The target is a GIY-YIG domain-containing protein from Bacteroidota.

Target sequence: MFDELEKYKENGHFFFQKGDNLKNVSKNVPDKPGVYYFLRLRKGKIDLVYIGKSGTMMQNGLFRNQLLKNRLNNKQGGMKRQFFLDLKLADEEIDAVDIYWFVTHNEQHHDLPAFVEGILLQRYFEMYGELPEWNSGF

Starting nanobody, numbered sequentially along the chain: QVQLQESGGGLVQAGGSLRLSCAGSGRLSPAMKIAWFRQAPGKEREFVSSISNDGSSSVYRDSVKGRFTIARDNAANAVYLQMNSLKPEDTAVYYCAAFDLRTLTNYWGQGTQVTVSS

The two are predicted to dock like this:
């Protein structure tokens, strides 16, 4: 399913829990092009609930827009991601969100974040007939 | 497939301690998300604790913070839950779970019974 991510050796993850400051818990995320996903740890299961990307390649081969660190700390659902996550944890009684990130374009790999995100969303759709619960569209 | 085996459950008096272990098969990747859940009779299964892949950070449900500690030994392919100051309310079957991103599937162990007598 997400075997495509196994090749990206520059990766990590961090937890977000009630009372956390998102900027602080994400401080070690590199500001590089890549993809990320959220796991929801709640009650009786662990779910993949969101897939995203950071980094848009321009015609000249350079990236514009926010990269992983800055994108993770920007917006989701029309609001600051800190606030979006605070609301989701409260409304859904979530114990924690586990946020995984992968650099897809560096010295070892030259994969465009949008392409990798598209593969992940396509595989999810093939499995479930829908996008992850927190994705609004593709 | 991923196979998980819990051990370390038992009967203990209130205020006592137990250490649970979760061992994975040779196919359990160190990158898999590992968590402890528990289920008391007549109740829904609930999250207890999880640990980062490198063992450097952890999260707990509020009711066990300060009493339970999760640890990970990637060389041994194992995760541990140290449970101190146990209360009768902690009585449950404790399950180790691994989330496999390749299949989007939770794999569960058989569970280990923890019984805390007053």
């Amino acid at each position: 399913m997400f075997d495509e991510l196994e090749k990206y050796k520059e990766n990590g993850h961090f937890f977000f829990q009630k009372g956390d400051n998102l900027k602080n818990v994400s401080k070690n995320v590199p500001d590089k092009p890549g993809v990320y996903y959220f796991l929801r740890l709640r009650k009786g299961k662990i779910d993949l609930v969101y897939i995203g990307k950071s980094g848009t390649m321009m015609q000249n081969g350079l990236f514009r827009n926010q990269l992983l660190k800055n994108r993770l700390n920007n917006k989701q659902g029309g609001m600051k991601r800190q606030f979006f996550l605070d609301l989701k944890l409260a409304d859904e009684e979530i114990d924690a969100v586990d946020i995984y990130w992968f650099v897809t374009h560096n010295e070892q790999h030259h994969d465009l974040p949008a392409f990798v995100e598209g593969i992940l969303l396509q595989r999810y759709f093939e499995m479930y007939g829908e996008l992850p619960e927190w994705n609004s569209g593709f | 497939q991923v196979q998980l085996q819990e051990s370390g459950g038992g009967l203990v008096q209130a205020g006592g301690s137990l250490r649970l272990s979760c061992a994975g098969s040779g196919r359990l990747s160190p990158a898999m998300k590992i968590a402890w859940f528990r289920q008391a009779p007549g109740k829904e299964r609930e999250f207890v604790s999880s640990i980062s892949n490198d063992g450097s950070s952890s999260v707990y449900r509020d009711s066990v913070k300060g009493r339970f500690t999760i640890a990970r030994d990637n060389a041994a392919n194992a995760v541990y839950l140290q449970m101190n100051s146990l209360k009768p309310e902690d009585t449950a079957v404790y399950y180790c779970a691994a989330f496999d991103l390749r299949t989007l599937t939770n794999y569960w162990g058989q569970g280990t019974q923890v019984t805390v007598s007053s």

All structures and binding outcomes here came from computation, not from experiment.

The first mutant, A31→I with T103→S, scored above the starting design and became the parent. In CDR1, A31 had only grazed target Y100, whereas the larger isoleucine packed against E6 in a target helix. In CDR3, the serine kept a faint touch on target M127 and lost one on Y128. The added packing was a plausible source of the gain, but the two mutations were not tested separately.

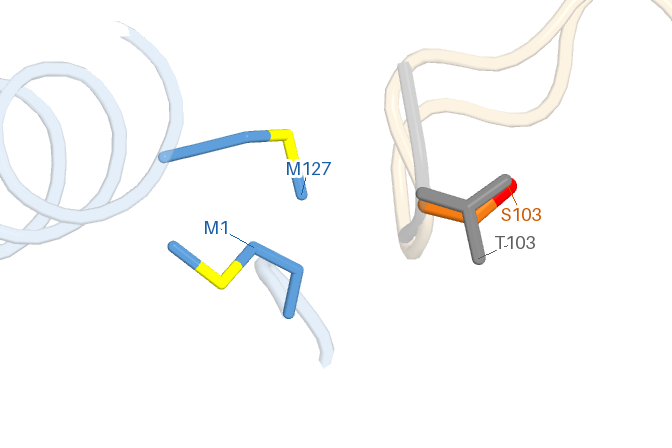
T103→S near target M1 and M127, with the old side chain in gray, the new one in orange and target residues in blue. These views use one predicted model apiece and draw its polar contacts as dashes; the discussion ignores those that don't recur across predictions.

Combining I34→L, L101→H, S103→T and T105→Q was predicted to improve binding, and this mutant became the parent. Binder L101 had packed on target F2 and Y37. Histidine, whose ring can both pack and hydrogen-bond, lay against target Y37 and Y100 and bonded to Y37. Binder residue 34 made no steady contact in either form, while the restored T103 and new Q105 only brushed the target. The histidine seemed the likeliest contributor, although binder L104 also lost its backbone hydrogen bond to target Y128.

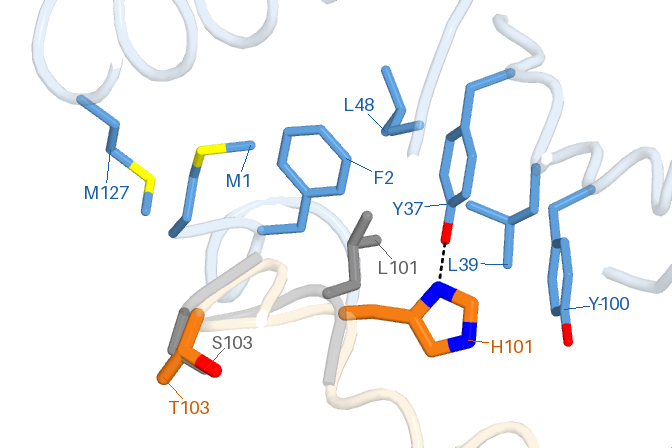
L101→H and S103→T, with target residues including F2, Y37, Y100 and M127.

With I31→T, K33→L, N53→T and R102→G, predicted affinity held about level, and the parent stayed. Leucine at binder position 33 gave up the salt bridge to target D98 but packed on the hydrophobic F15, L41 and I46. Binder T53 added a hydrogen bond to target H13, T31 packed on target M1, and G102 kept the backbone bond to M1, which needs no side chain. Gains and losses may have cancelled.

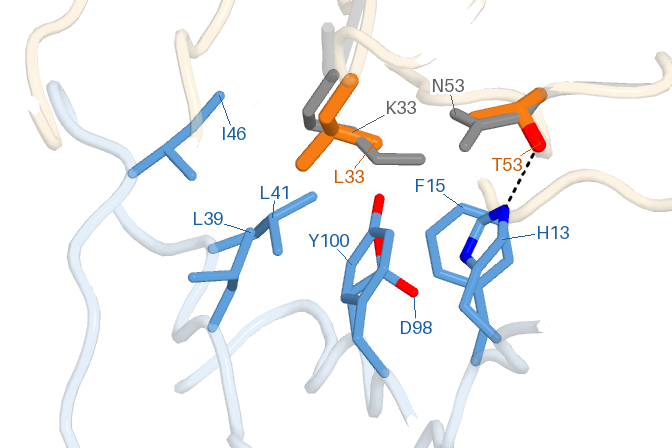
K33→L and N53→T, with target residues including H13, F15, L41, I46 and D98.

S56→T scored about the same as the parent and was not kept. Neither residue at this CDR2 position made steady contact with the target, so the extra methyl group apparently had little to act on.

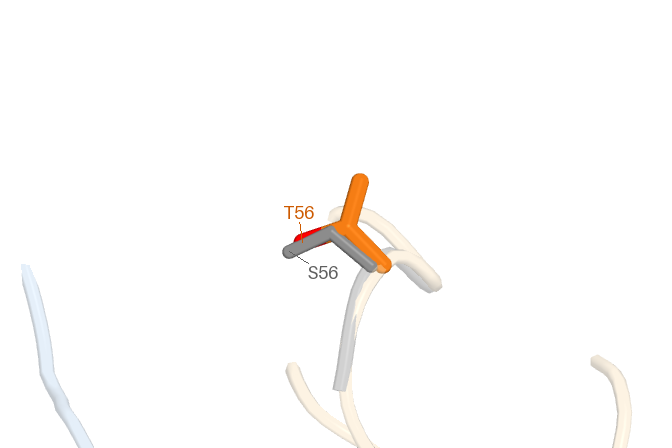
S56→T, with no target residue close enough to be drawn.

M32→Y was superior by the score and was carried forward as the new parent. Neither side chain at this CDR1 position steadily touched the target, so direct contacts did not explain the gain. Binder L104 did recover its backbone hydrogen bond to target Y128, raising the possibility that tyrosine helped indirectly by settling the binding loops.

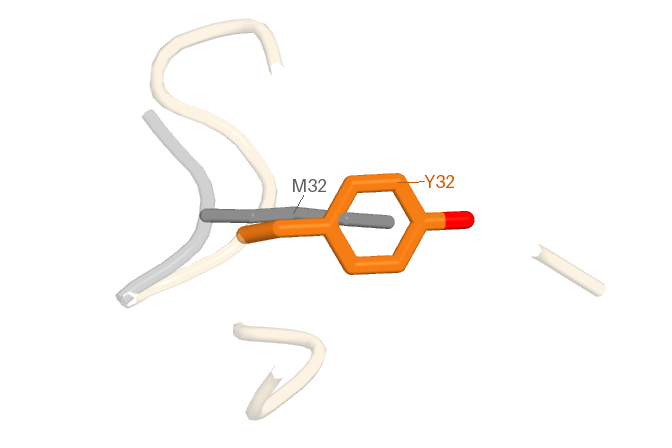
M32→Y, with no target residue near enough to be shown.

The mutant carrying K33→E, S52→L, V59→H and L104→I scored far below the parent. It could not be placed reliably on the target, so only the old contacts offered clues. Binder K33 had paired with target D98, which glutamate would be expected to repel. Binder V59 had packed on target F15, Q17 and A96, and S52 had skimmed H13 and F15. Binder L104 had nestled among target F2, L48, Y124, M127 and Y128, where a differently branched side chain might fit poorly.

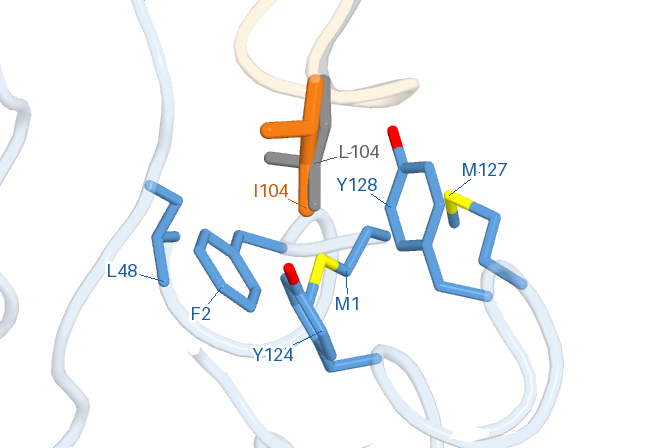
L104→I, with target residues including F2, L48, Y124, M127 and Y128.

For S50→L, N53→S, S58→L and H101→L, predicted affinity fell sharply, and no dependable binding arrangement emerged. Binder S50 and S58 had both lain near target F15, where two leucines might have been crowded, and N53 had rested on target H13. Leucine at binder position 101 also could not supply histidine's hydrogen bond to target Y37. Any of these changes could have contributed.

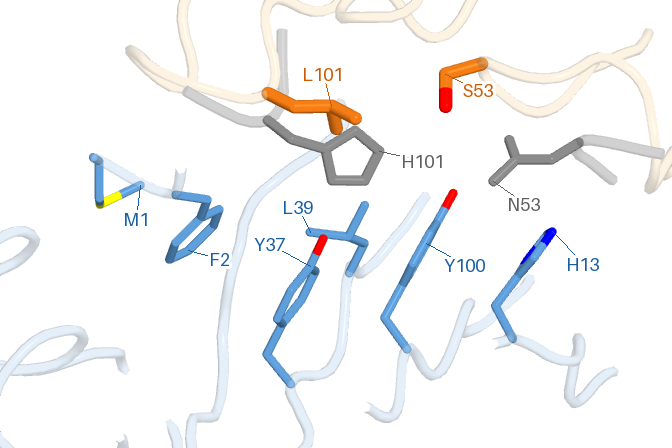
H101→L and N53→S, with target residues including H13, Y37 and Y100.

Together, S50→R, S57→A, R102→G and L104→V were predicted to impair binding severely. The model was again unsure where the nanobody sat. Arginine put a long, charged side chain where the small S50 had met target F15, and valine shortened the leucine that had reached into the hydrophobic patch around target Y124. These seemed stronger suspects than the other two mutations, since binder S57 and R102 had touched the target only lightly.

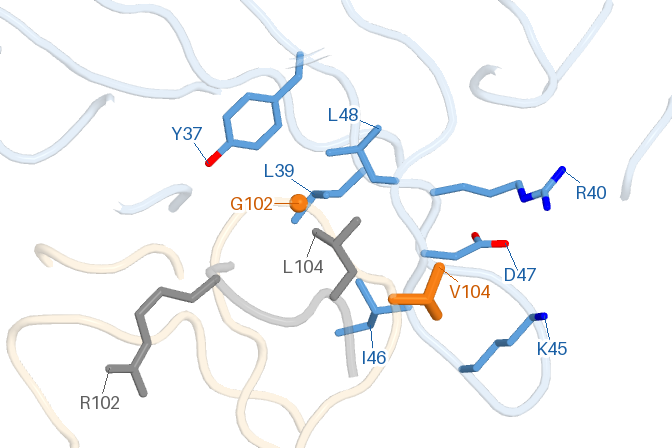
L104→V and R102→G, with the mutant laid onto the parent's pose and target residues including L39, I46, D47 and L48.

P30→S, I31→N, Y32→F and H101→L gave a mutant that was inferior by the score. Binder positions 30 and 32 remained without steady contacts, and N31 just reached target E6. L101 still packed on target Y37 and Y100 but lacked the hydrogen bond to Y37 and the packing on M1. Binder N106 also stopped packing on target I46. A new backbone bond from binder R102 to target F2 apparently did not compensate.

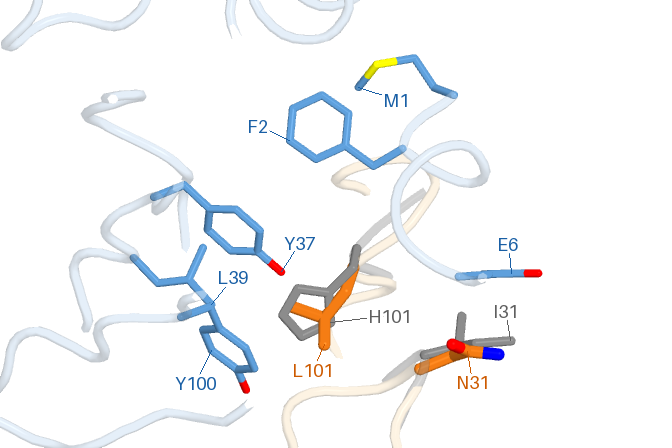
H101→L and I31→N, with target residues including M1, E6, Y37 and Y100.

The combination of I31→R, H101→R, R102→S and Q105→L scored well below the parent. Arginine at binder position 101 packed on target Y100 alone, losing histidine's contacts with M1 and Y37. Binder R31 and S102 made only glancing contacts, L105 made no steady ones, and N106 again lost its packing on target I46. A long, flexible arginine seemed a poor substitute for a compact ring, though its share of the loss was unknown.

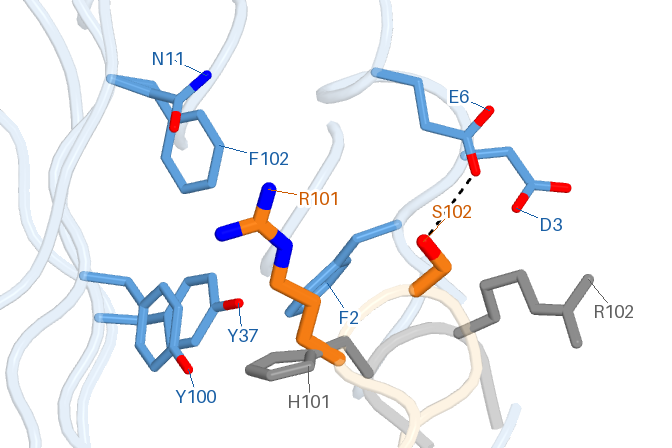
H101→R and R102→S, with target residues including F2, D3, Y37 and Y100.

Predicted affinity fell with P30→R, I31→T, K33→L and H101→L. Binder R30 and T31 had no steady partners, and L33 again exchanged the salt bridge for packing on target F15, L41 and I46. Binder L101 retained only target Y100, while L104 and N106 lost their packing on target Y128 and I46, respectively. This suggested a looser grip by CDR3 as a whole.

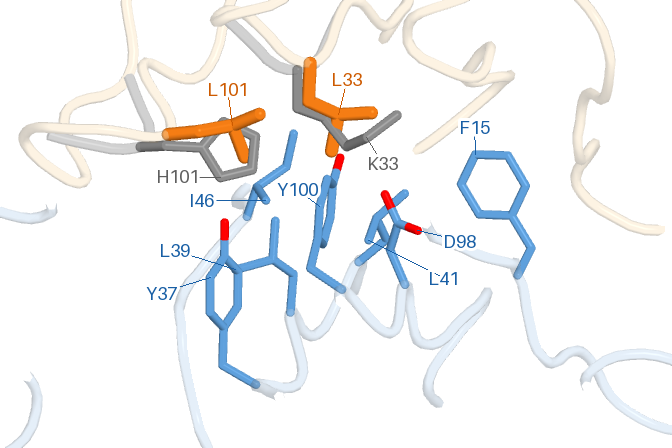
K33→L and H101→L, with target residues including F15, Y37, I46, D98 and Y100.

The CDR2 pair I51→L and V59→L was predicted to impair binding. Binder residue 51 still grazed target F15, and L59 packed on the same target F15, Q17 and A96 as valine had. Nearby, packing on F15 passed from binder S50 to S52. The extra bulk may have nudged the loop, but the contacts gave no clear explanation.

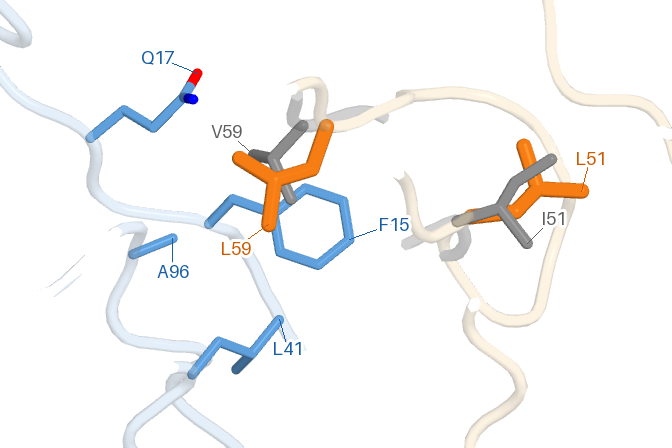
V59→L and I51→L, with target F15, Q17, L41 and A96.

S50→I on its own scored far below the parent. Isoleucine kept serine's contact with target F15 and added L41, and binder K33 and N53 gained hydrogen bonds to target Y100. However, framework residue F37 of the binder lost its packing on target K43, K45 and I46. The larger side chain probably levered the framework away from that stretch, showing how added local contacts can come at a cost elsewhere. It also made crowding a more credible explanation for the earlier leucine and arginine mutants at this position.

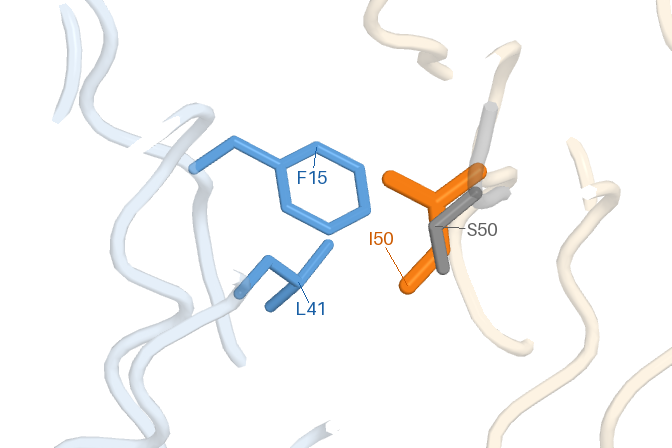
S50→I, with target F15 and L41.

With S52→F, S57→T, F99→W and L104→F, predicted affinity dropped steeply, and the modelled placement was too uncertain to yield contacts. Three mutations enlarged side chains into bulky aromatics: S52 had been near target H13 and F15, F99 on target L39 and I46, and L104 in the patch around target Y124. Overfilling one or more of these sites was a reasonable guess.

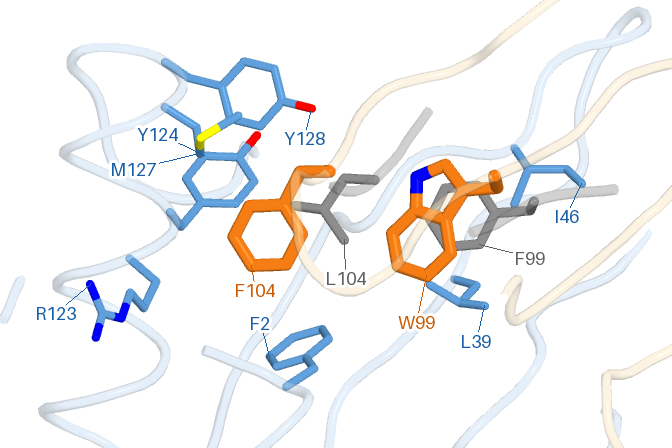
L104→F and F99→W, with target residues including L39, I46, Y124, M127 and Y128.

Tested alone, K33→L left the score essentially unchanged, and the parent kept its lysine. K33 had packed on target L39, I46, D98 and Y100 and formed a salt bridge with D98. Leucine packed on target F15, L41, I46 and D98 instead. Hydrophobic contact could apparently replace the charge pair, which suggested that the loss in the earlier P30→R, I31→T, K33→L and H101→L mutant came from its other changes.

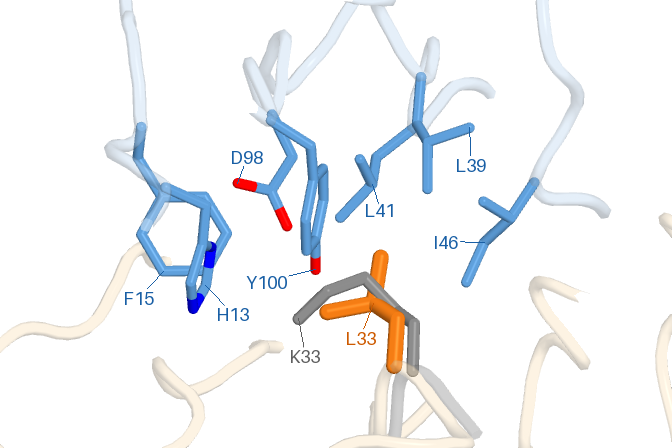
K33→L, with target residues including F15, L39, L41, I46 and D98.

The mutant with I31→T, S57→E, V59→S and L104→Y was markedly inferior by the score. Binder Y104 kept all of leucine's partners, and T31 only brushed target M1. Binder E57 packed on target F14 and F15 and hydrogen-bonded to the F15 backbone, while S59 bonded to target Q17 but lost valine's packing on Q17 and A96. These contacts did not account for so large a fall, although burying polar groups can cost more than their new bonds repay.

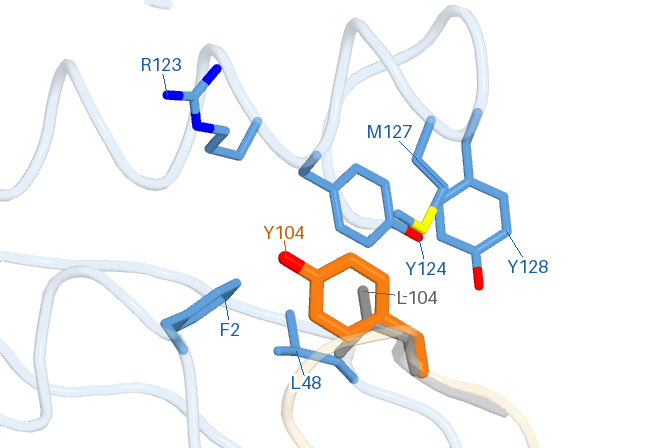
L104→Y, with target residues including F2, L48, Y124, M127 and Y128.

I31→S with H101→L scored below the parent. Binder S31 barely reached target E6, and L101 packed on target Y37 and Y100 without a hydrogen bond. Once more, binder L104 lost packing on target Y128, and N106 on target I46. The recurring pattern suggested that histidine helped seat CDR3, but every mutant that replaced it also carried another change.

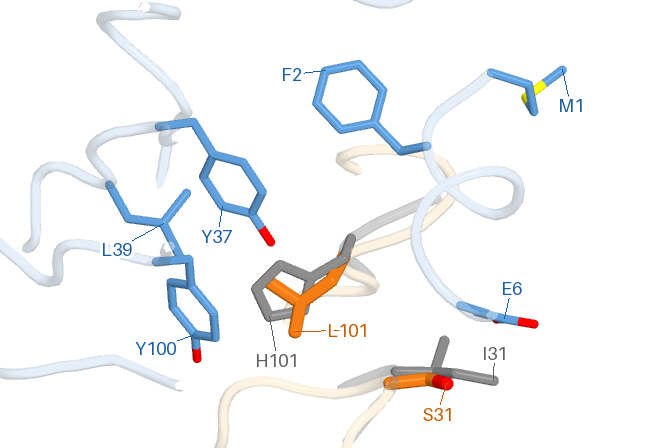
H101→L and I31→S, with target residues including M1, E6, Y37 and Y100.

F99→H with R102→Y was predicted to impair binding greatly. Binder F99 had covered target L39 and I46. Histidine kept L39, packed on Y100 and hydrogen-bonded to Y37, but left I46. Binder Y102 packed on target L5, E6 and F102, while H101 lost packing on target M1, and V59 on target A96. The binder appeared to have shifted, perhaps because a polar ring suited the L39 and I46 surface poorly, or because the tyrosine drew CDR3 elsewhere.

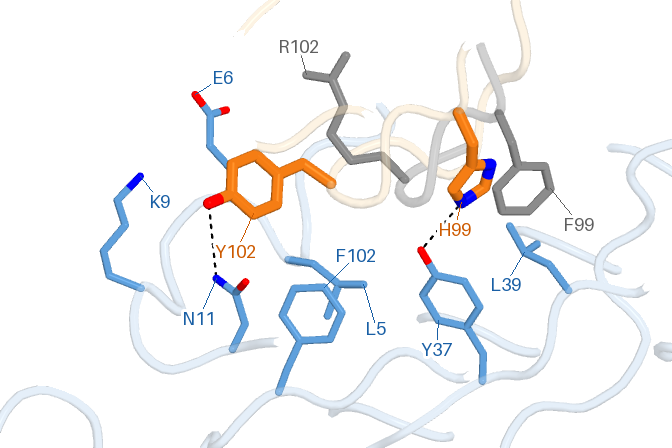
R102→Y and F99→H, with the parent laid onto the mutant's pose and target residues including L5, E6, Y37, L39 and F102.

The best design overall was the parent established by M32→Y, which also carried A31→I, I34→L, L101→H and T105→Q. It scored far above the starting nanobody, and its interface was predicted with confidence.

Final sequence: QVQLQESGGGLVQAGGSLRLSCAGSGRLSPIYKLAWFRQAPGKEREFVSSISNDGSSSVYRDSVKGRFTIARDNAANAVYLQMNSLKPEDTAVYYCAAFDHRTLQNYWGQGTQVTVSS

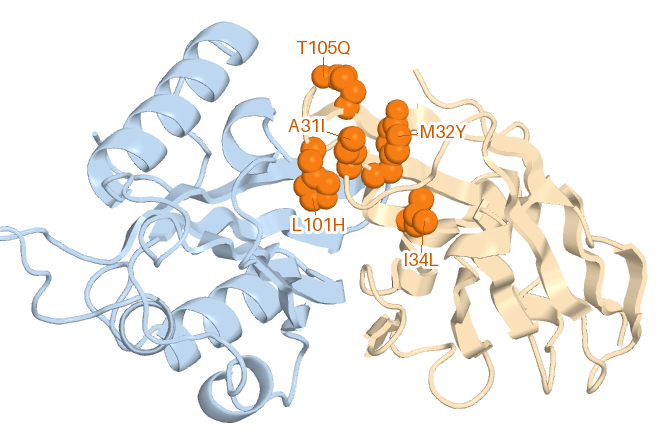
The whole final complex, with the target in pale blue, the binder in pale orange and side chains that differ from the start as orange spheres.

The predictions favored a binder that covered the target's strands with hydrophobic side chains of well-matched size and reached the adjoining helix with CDR3. There, they favored leucine at 104 against target F2, L48, Y124, M127 and Y128, phenylalanine at 99 on target L39 and I46, and histidine at 101 packing on and bonding to target Y37. These preferences came from mutants with several changes, so each remained an inference.

Single mutations gave firmer guidance. Binder position 50, beside target F15, was best left a small serine, position 33 accepted either lysine paired with target D98 or leucine on the neighboring hydrophobic surface, and tyrosine outscored methionine at 32 without steady target contact. The rest of the modelled interface relied on binder N53 at target H13, V59 and Y60 near target Q17, and F37, R45, F47 and N106 along target K43 to I46. The predictions argued against adding bulk at 50 and, less conclusively, against an acidic residue at 33, replacing V59, F99, H101 or L104, and seeking new contacts at the expense of the framework's fit.